Side-chain changes in a minibinder against a bacterial Mrr-like N-terminal domain

The target is the N-terminal domain-containing portion of a bacterial protein annotated as Mrr-like, after the Mrr restriction system protein. The binding site is largely helical, with an aromatic patch, several lysines and bordering loops. All structures described here, and all gains, losses and ties, are computational estimates rather than measurements.

Target sequence: MTIPDYQTFMLPFLRILGDEKEHTLKEIYEKLANLFELTDEEREELLPSGPIKYKNRISWAQTYLKKAGLLESAGRGKFYITQRGIDVLNEHPDKIDVNYLERYKEFQEFHGTDNSSSQNEDDYSLPRSIETNLSPEENLYKSYQDVRKGLI

Starting binder, 80 residues: NYLKEFVDAIESDDDDKIEYYADKLLDIAFNKKKRKKFFKKYGDEEIQEKILEYAKKNEDSDNYGIAYALFIALQRALNQ

In silico complex, binder last:
């Protein structure tokens, strides 16, 4: 019914790459939209910031899988699963999410800018919690709109 | 600076450079200590408009989400 959050797309995304062939994001958009049975309305739904919601969320799932080393670019908008990604599929996880990806040092270096106490100022996290199910772009937009509305 | 290099890569349709500089800018955008200063120093409305236009025309690109995040980061920095 609702469009899945970006973390929900991660495991199905990686499974499509399990054939070890090169894929494009256009192919992945269609396959995941079909898998989750997105309606025509859901496929057209926009985020407040302007992008198509389901495509934005799938694009972020791809970015995070890439930062974790589970997929790799082949150039020209093509990408494929890495050996690390194959190993993940062979473990048959119930889900892949940010917590799962934190096991990889490359991902920790990308996402773990919040893990250092000396670098992690709470100014980024206003008194209101940032939604953990929102993509990075959705969180950035929501945080910006809260500041402009004077909520802080 | 990475913002100019990214825009130059977009305008030359150099996919390898587009991917490289999008990745570098993503790391800066996720670093809350560097983000505001960097985008305020090197960003302007022309760069912002070019990035948004790229994002709108390239919804099938690996950089779709990143480009919109860069647009928002610039919007925040330039409106402050």
């Amino acid at each position: 019914m609702t469009i899945p959050d970006y973390q929900t797309f991660m495991l199905p995304f990686l499974r499509i790459l399990g054939d070890e062939k090169e894929h494009t994001l256009k192919e992945i958009y269609e396959k995941l939209a079909n898998l989750f049975e997105l309606t025509d309305e859901e496929r057209e739904e926009l985020l407040p910031s302007g992008p198509i919601k389901y495509k934005n969320r799938i694009s972020w799932a791809q970015t995070y899988l890439k930062k974790a080393g589970l997929l790799e670019s082949a150039g020209r908008g093509k990408f494929y699963i890495t050996q690390r990604g194959i190993d993940v599929l062979n473990e048959h996880p119930d889900k892949i999410d940010v917590n799962y990806l934190e096991r990889y040092k490359e991902f920790q270096e990308f996402h773990g800018t919040d893990n250092s106490s000396s670098q992690n100022e709470d100014d980024y996290s206003l008194p209101r919690s940032i939604e953990t199910n929102l993509s990075p772009e959705e969180n950035l937009y929501k945080s910006y709109q809260d500041v402009r509305k004077g909520l802080i | 600076n990475y913002l100019k290099e990214f825009v130059d890569a977009i305008e030359s349709d150099d996919d390898d450079k587009i991917e490289y500089y999008a990745d570098k800018l993503l790391d800066i955008a996720f670093n809350k200590k560097k983000r505001k200063k960097f985008f305020k120093k090197y960003g302007d409305e022309e760069i912002q408009e070019k990035i948004l236009e790229y994002a709108k025309k390239n919804e099938d690109s690996d950089n779709y989400g990143i480009a919109y995040a860069l647009f928002i980061a610039l919007q925040r920095a330039l409106n402050q």

The binder's second helix faces target K66, K67, W60 and F110. Its fifth helix runs from target P51 past S59 to L140 and Y144, and the preceding loop lies by target Y29, K55 and Q62. The starting design is the first lead, and each trial modifies the current lead.

Trial 1. In the A69L, Q75L variant, the predicted bond with the target is far weaker than in the current lead. Binder A69 packs on target W60 and E137, and binder Q75 on target Y144. The variant has no reliable pose, so its contacts offer no explanation. The starting design stays.

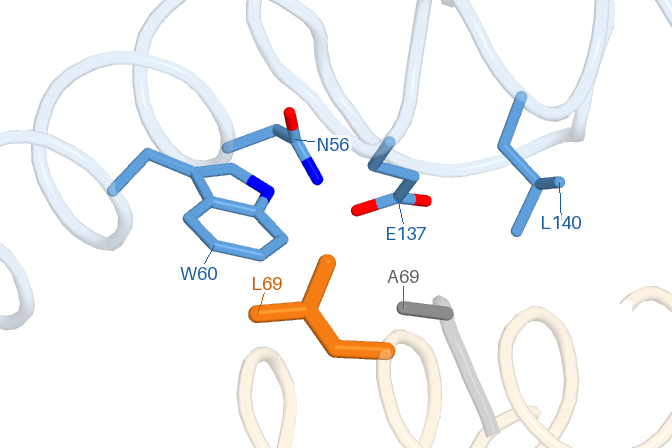
A69L near target N56, W60, E137 and L140, with the old side chain gray, the new one orange and target residues blue. Each close-up shows one of several predicted models, with close polar atoms joined by dashes; the text follows the consensus of the predictions, so the two can differ.

Trial 2. R35H with Y64Q, when placed in the current lead, shifts predicted binding very unfavorably. Binder Y64 lies against target P51, K55 and N56 and hydrogen-bonds to the target's I52 backbone, whereas glutamine only grazes P51. The histidine gains contacts with target Y124 and S125, but these apparently cannot offset the loss of a broad aromatic surface. Neither change is kept.

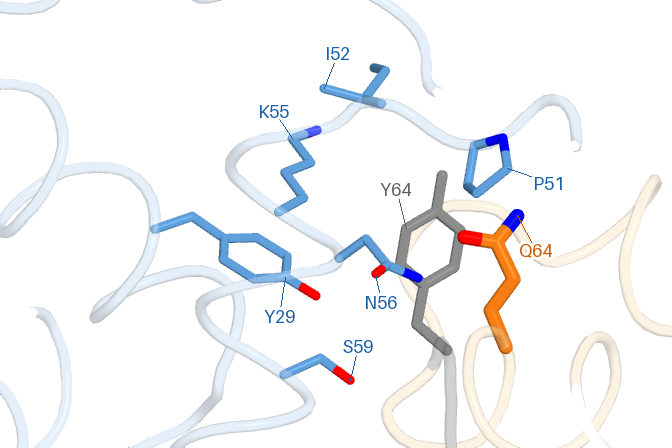
Y64Q with target P51, I52, K55 and N56.

Trial 3. When introduced into this binder, D62N and G65A improve predicted binding. Asparagine keeps the hydrogen bond to target Q62 and adds packing on target G77 and F79. Alanine retains the backbone hydrogen bond to target S59 and now also packs on S59 and W60. A neutral amide may sit more easily beside an aromatic ring, and alanine both fills space and favors a helix, though the two effects cannot be separated. This variant becomes the current lead.

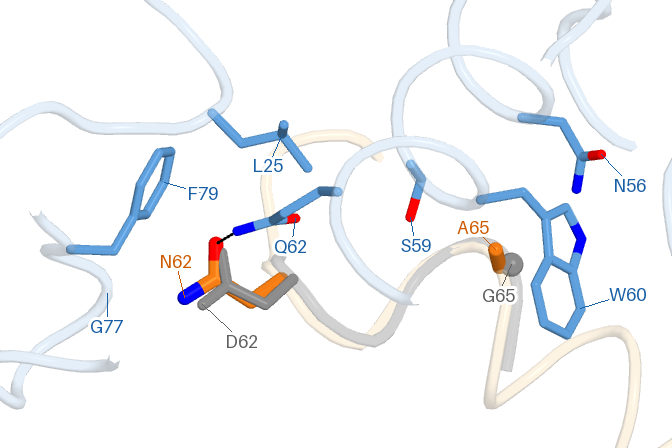
D62N and G65A with target S59, W60, Q62, G77 and F79.

Trial 4. D23P with F30M weakens predicted binding. Proline replaces the salt bridge to target K67 with a backbone hydrogen bond, and may strain the second helix. Methionine keeps the phenylalanine's contacts with target F110 and P136 but loses target W60 and Y64. Either loss could contribute, and the pair is discarded.

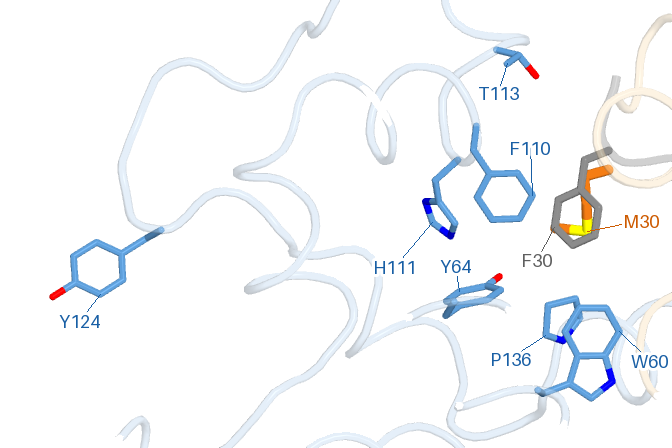
F30M with target W60, Y64, F110 and P136.

Trial 5. The L26W, F30L form of the binder is predicted to grip the target far less tightly. In the current lead, binder L26 and F30 both rest on target W60 and F110. No dependable pose emerges for the variant. Tryptophan may be too large for this shared patch, but the leucine could also be responsible. The lead is unchanged.

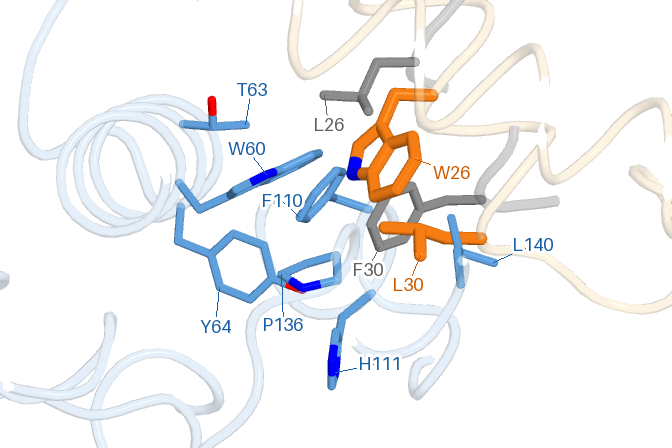
L26W and F30L with target W60, Y64, F110 and P136.

Trial 6. In the K32T, E59D, N62Y variant, the modelled bond is much weaker than in the current lead. Threonine gives up the lysine's packing on target D123 and Y124. Aspartate, shorter than glutamate, loses the salt bridge to target K55 and the backbone hydrogen bond to target Y29. Tyrosine makes no stable contact where asparagine bonded to target Q62. Binder A65 also loses its hydrogen bond to target S59, suggesting that disruption spreads from the loop into the helix. All three changes are dropped.

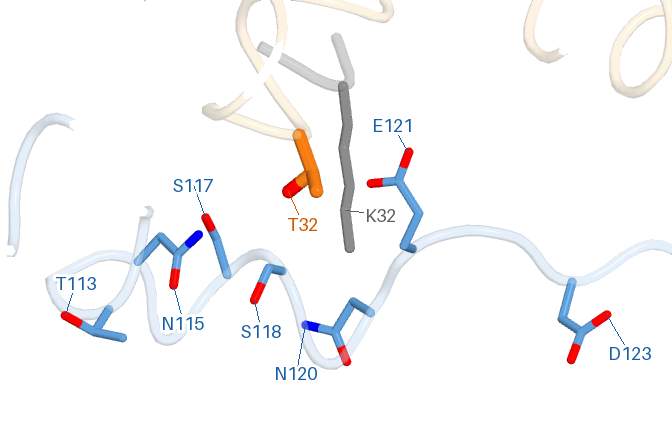
K32T with target N120, E121 and D123.

Trial 7. Y64P and Y68N, placed in the current lead, move predicted binding sharply for the worse. The two binder tyrosines flank target P51, with Y68 also reaching target G50 and E137. In the variant the pose shifts, proline meets target L25, and asparagine merely brushes target W60 and T63. Removing both rings probably takes away the surface that positions the fifth helix. The tyrosines are retained.

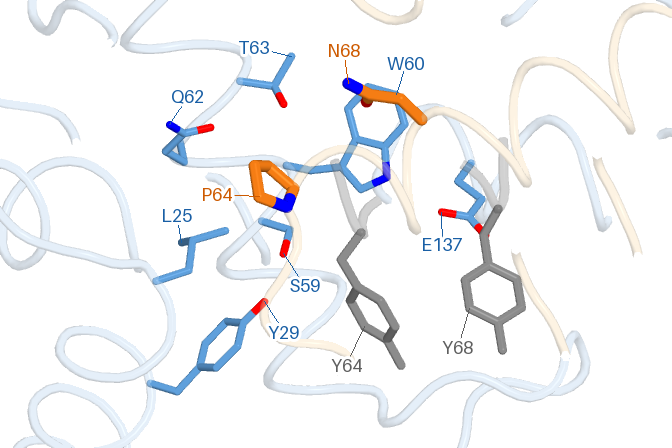
Y64P and Y68N with target L25, W60, T63 and E137.

Trial 8. When introduced together, E19Y and L26F severely impair predicted binding. Binder E19 forms a salt bridge with target K66 and a hydrogen bond with target S73, while binder L26 packs on target W60 and F110. The variant's placement is uncertain. Tyrosine cannot supply the negative charge, and phenylalanine may crowd the patch, as tryptophan may in trial 5. Neither change is adopted.

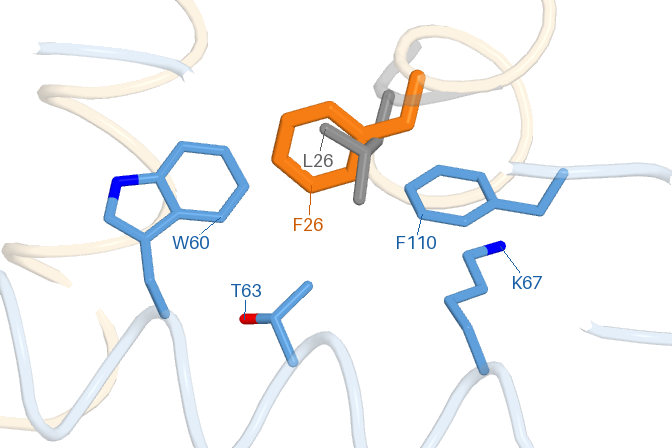
L26F, laid onto the earlier design's pose, with target W60, T63, K67 and F110.

Trial 9. F30M with K32E has essentially no effect on predicted binding. Methionine again touches only target F110 and P136, and glutamate loses the lysine's contacts with target D123 and Y124. Those contacts therefore seem dispensable, unless the two changes offset each other. The tolerance of methionine here points to D23P as the likelier liability in trial 4. The current lead stands.

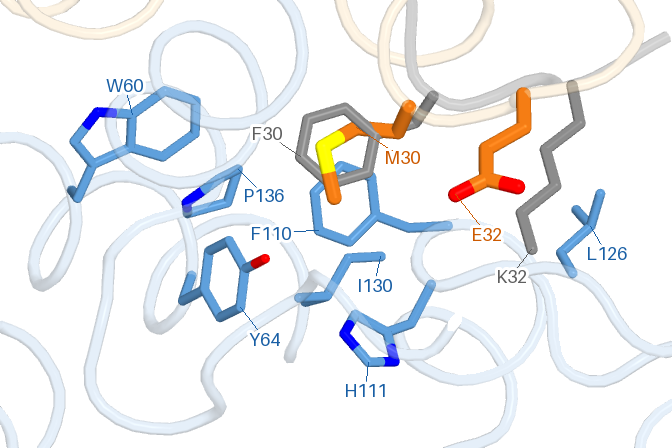
F30M and K32E, with target W60, Y64, F110 and P136.

Trial 10. The K32R, A73G form is expected to grip the target less tightly. Arginine keeps contact with target D123 but not Y124, and position 73 only skims target L140 with either residue. These small differences do not explain the decline, although glycine may destabilize the fifth helix. The pair is not carried forward.

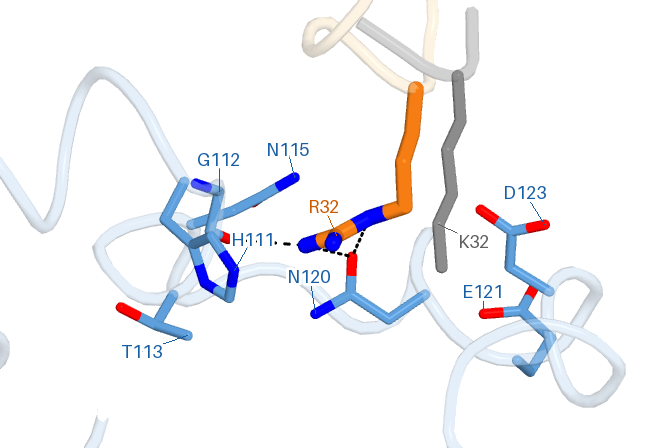
K32R with target N120, E121 and D123.

Trial 11. In the F30Y, I66H variant, the computed bond is far weaker than in the current lead. Tyrosine keeps target F110 but trades target W60, Y64 and P136 for H111 and L126. Histidine touches target T63, as isoleucine does. The added hydroxyl may displace the ring, or the more polar histidine may pack poorly, and the trial does not distinguish these. Both changes are set aside.

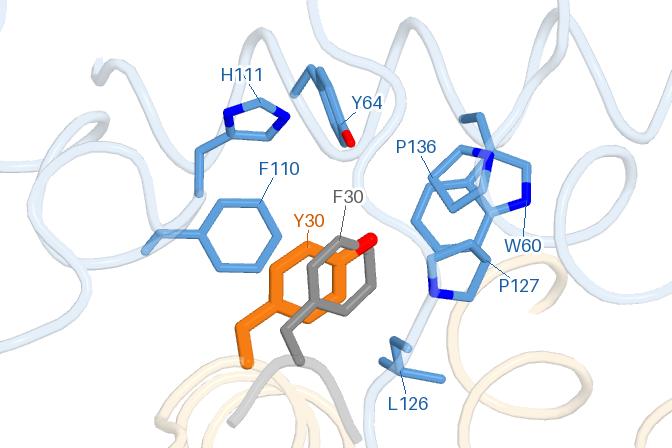
F30Y with target W60, F110, H111, L126 and P136.

Trial 12. A69L and Q75L, when placed in the current lead, favorably shift predicted binding. Binder L69 reaches target E137 as well as W60, and binder L75 offers a nonpolar surface to target Y144. The gain comes despite losing the salt bridge from binder D60 to target K55 and the hydrogen bond from binder N79 to target Y144. The same pair fares badly in trial 1, so its effect depends on D62N, G65A or both, which perhaps seat the helix well enough to accommodate the leucines. This variant becomes the current lead.

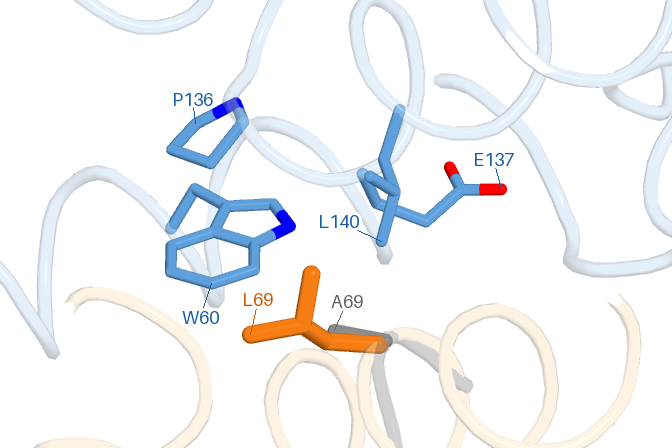
A69L with target W60, P136, E137 and L140.

Trial 13. Introducing E59D and Y68H greatly impairs predicted binding. As in trial 6, aspartate loses the salt bridge to target K55 and the backbone hydrogen bond to target Y29. Histidine gains hydrogen bonds to target E137 and the S49 backbone, but binder Y64 loses its packing on target K55 and N56. The new polar bonds seem a poor exchange for the looser fit nearby. The lead stays as it is.

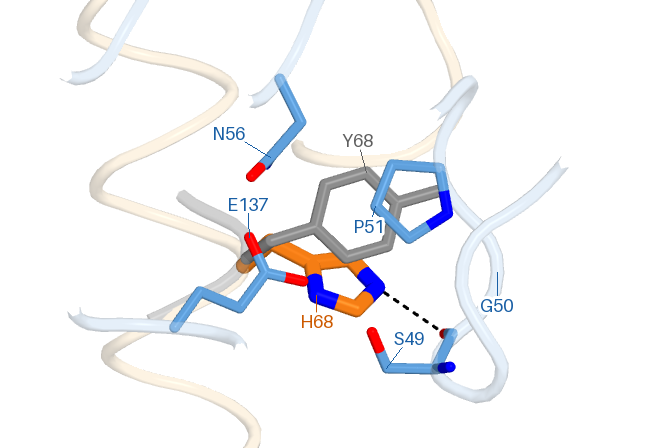
Y68H with target S49, G50, P51 and E137.

Trial 14. Together, N62D, Y64F and L69K strongly weaken predicted binding. Aspartate loses the hydrogen bond to target Q62. Phenylalanine, lacking the hydroxyl, loses the bond to the target's I52 backbone and retains only P51. Lysine bonds to target T63 but places a charge beside target W60. The pose shifts, and binder L26 leaves target W60 and F110. No one change can be singled out, and none is kept.

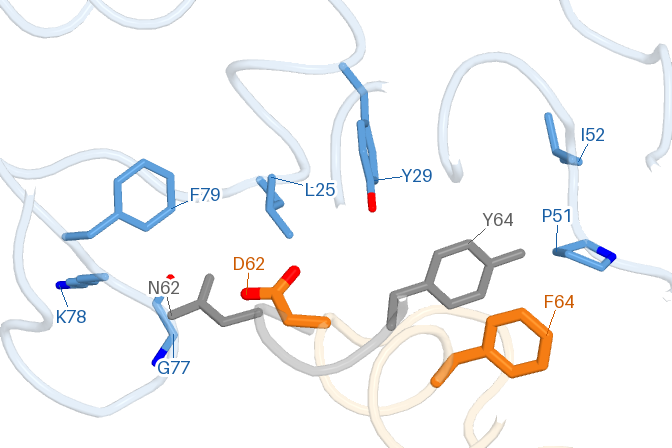
N62D and Y64F with target L25, P51, I52, G77 and F79.

Trial 15. The D27Q, R35L form is predicted to hold the target much less tightly. Binder D27 forms a salt bridge with target K67, while binder R35 has only marginal contact with target L140. The lost charge pair is a plausible cause, but the variant yields no trustworthy pose to support this. The current lead remains.

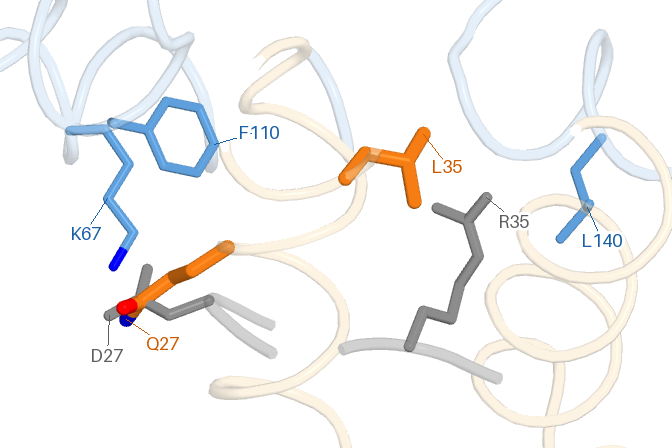
D27Q and R35L with target K67, F110 and L140.

Trial 16. In the F30M, E59P, R76V variant, the predicted bond is stronger than in the current lead. Methionine retains target F110 and P136. Proline gives up the salt bridge to target K55 but, unlike aspartate, preserves the backbone hydrogen bond to target Y29, possibly by stiffening the loop. Valine sheds the arginine's hydrogen bonds to target L140 and S143 while still packing on L140 and Y144, and binder L75 gains target Y141. A compact nonpolar residue may suit this surface, though the credit cannot be divided. All three changes enter the lead.

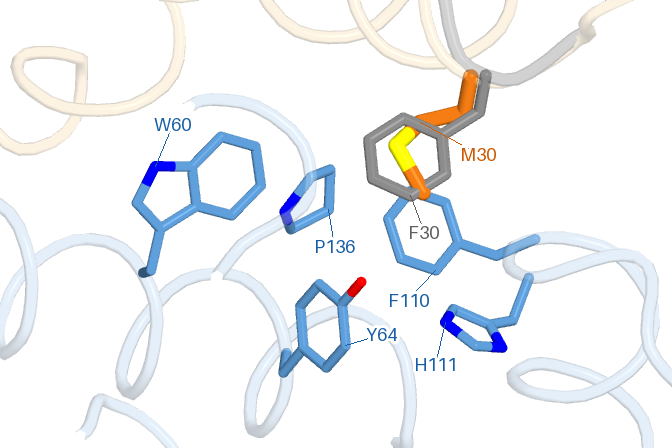
F30M with target W60, Y64, F110 and P136.

Trial 17. D23Q and V76I, when placed in the current lead, leave predicted binding about where it was. Glutamine replaces the salt bridge to target K67 with a hydrogen bond. Isoleucine covers target L140 and Y144 as valine does, although binder L75 loses target Y141. Both changes appear tolerated, but neither is carried forward.

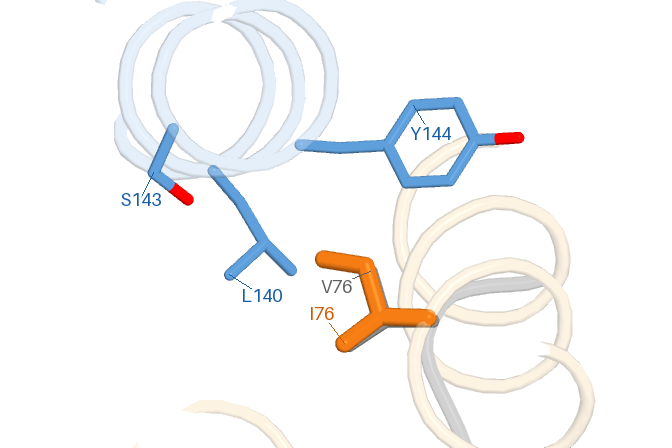
V76I with target L140, S143 and Y144.

The best design overall is that of trial 16, which carries F30M, E59P, D62N, G65A, A69L, Q75L and R76V. It has a confidently modelled interface and is predicted to bind far better than the start.

Final binder: NYLKEFVDAIESDDDDKIEYYADKLLDIAMNKKKRKKFFKKYGDEEIQEKILEYAKKNPDSNNYAIAYLLFIALLVALNQ

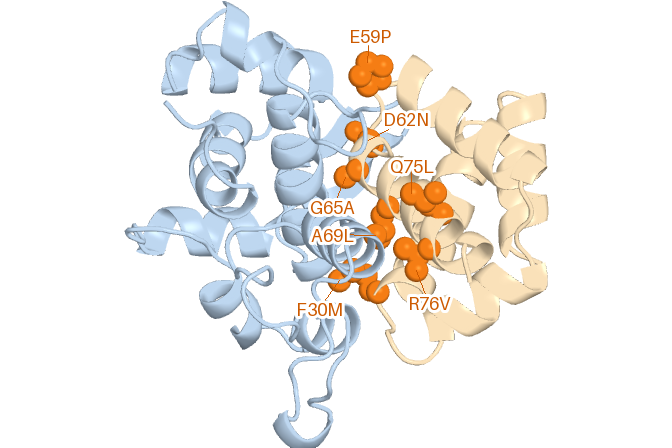
The final complex, with the target pale blue, the binder pale orange and side chains that differ from the start as orange spheres.

The predictions favor a binder whose fifth helix presents an aromatic and aliphatic face. Tyrosines at binder positions 64 and 68 cover target P51, with the former also bonding to the target's I52 backbone. Alanine at 65 and leucine at 69 meet target W60, and binder I72, L75 and V76 cover target L140, Y141 and Y144, with isoleucine apparently acceptable at 76. The leucines at 69 and 75 are favored only in the background containing binder N62 and A65.

On the second helix, the predictions favor leucine at 26 and methionine or phenylalanine at 30 against target F110, with acids at 19 and 27 facing target K66 and K67. A neutral hydrogen-bonding residue seems sufficient at 23. In the loop, they favor asparagine at 62 beside target Q62 and a residue at 59 that preserves the backbone bond to target Y29, whereas salt bridges to target K55 appear expendable.

They disfavor replacing either tyrosine, aromatic residues at binder position 26, aspartate at 59, tyrosine at 30 or 62, lysine at 69, and proline or glycine introduced into the contacting helices. Because every trial combines changes, these preferences for individual positions remain inferences.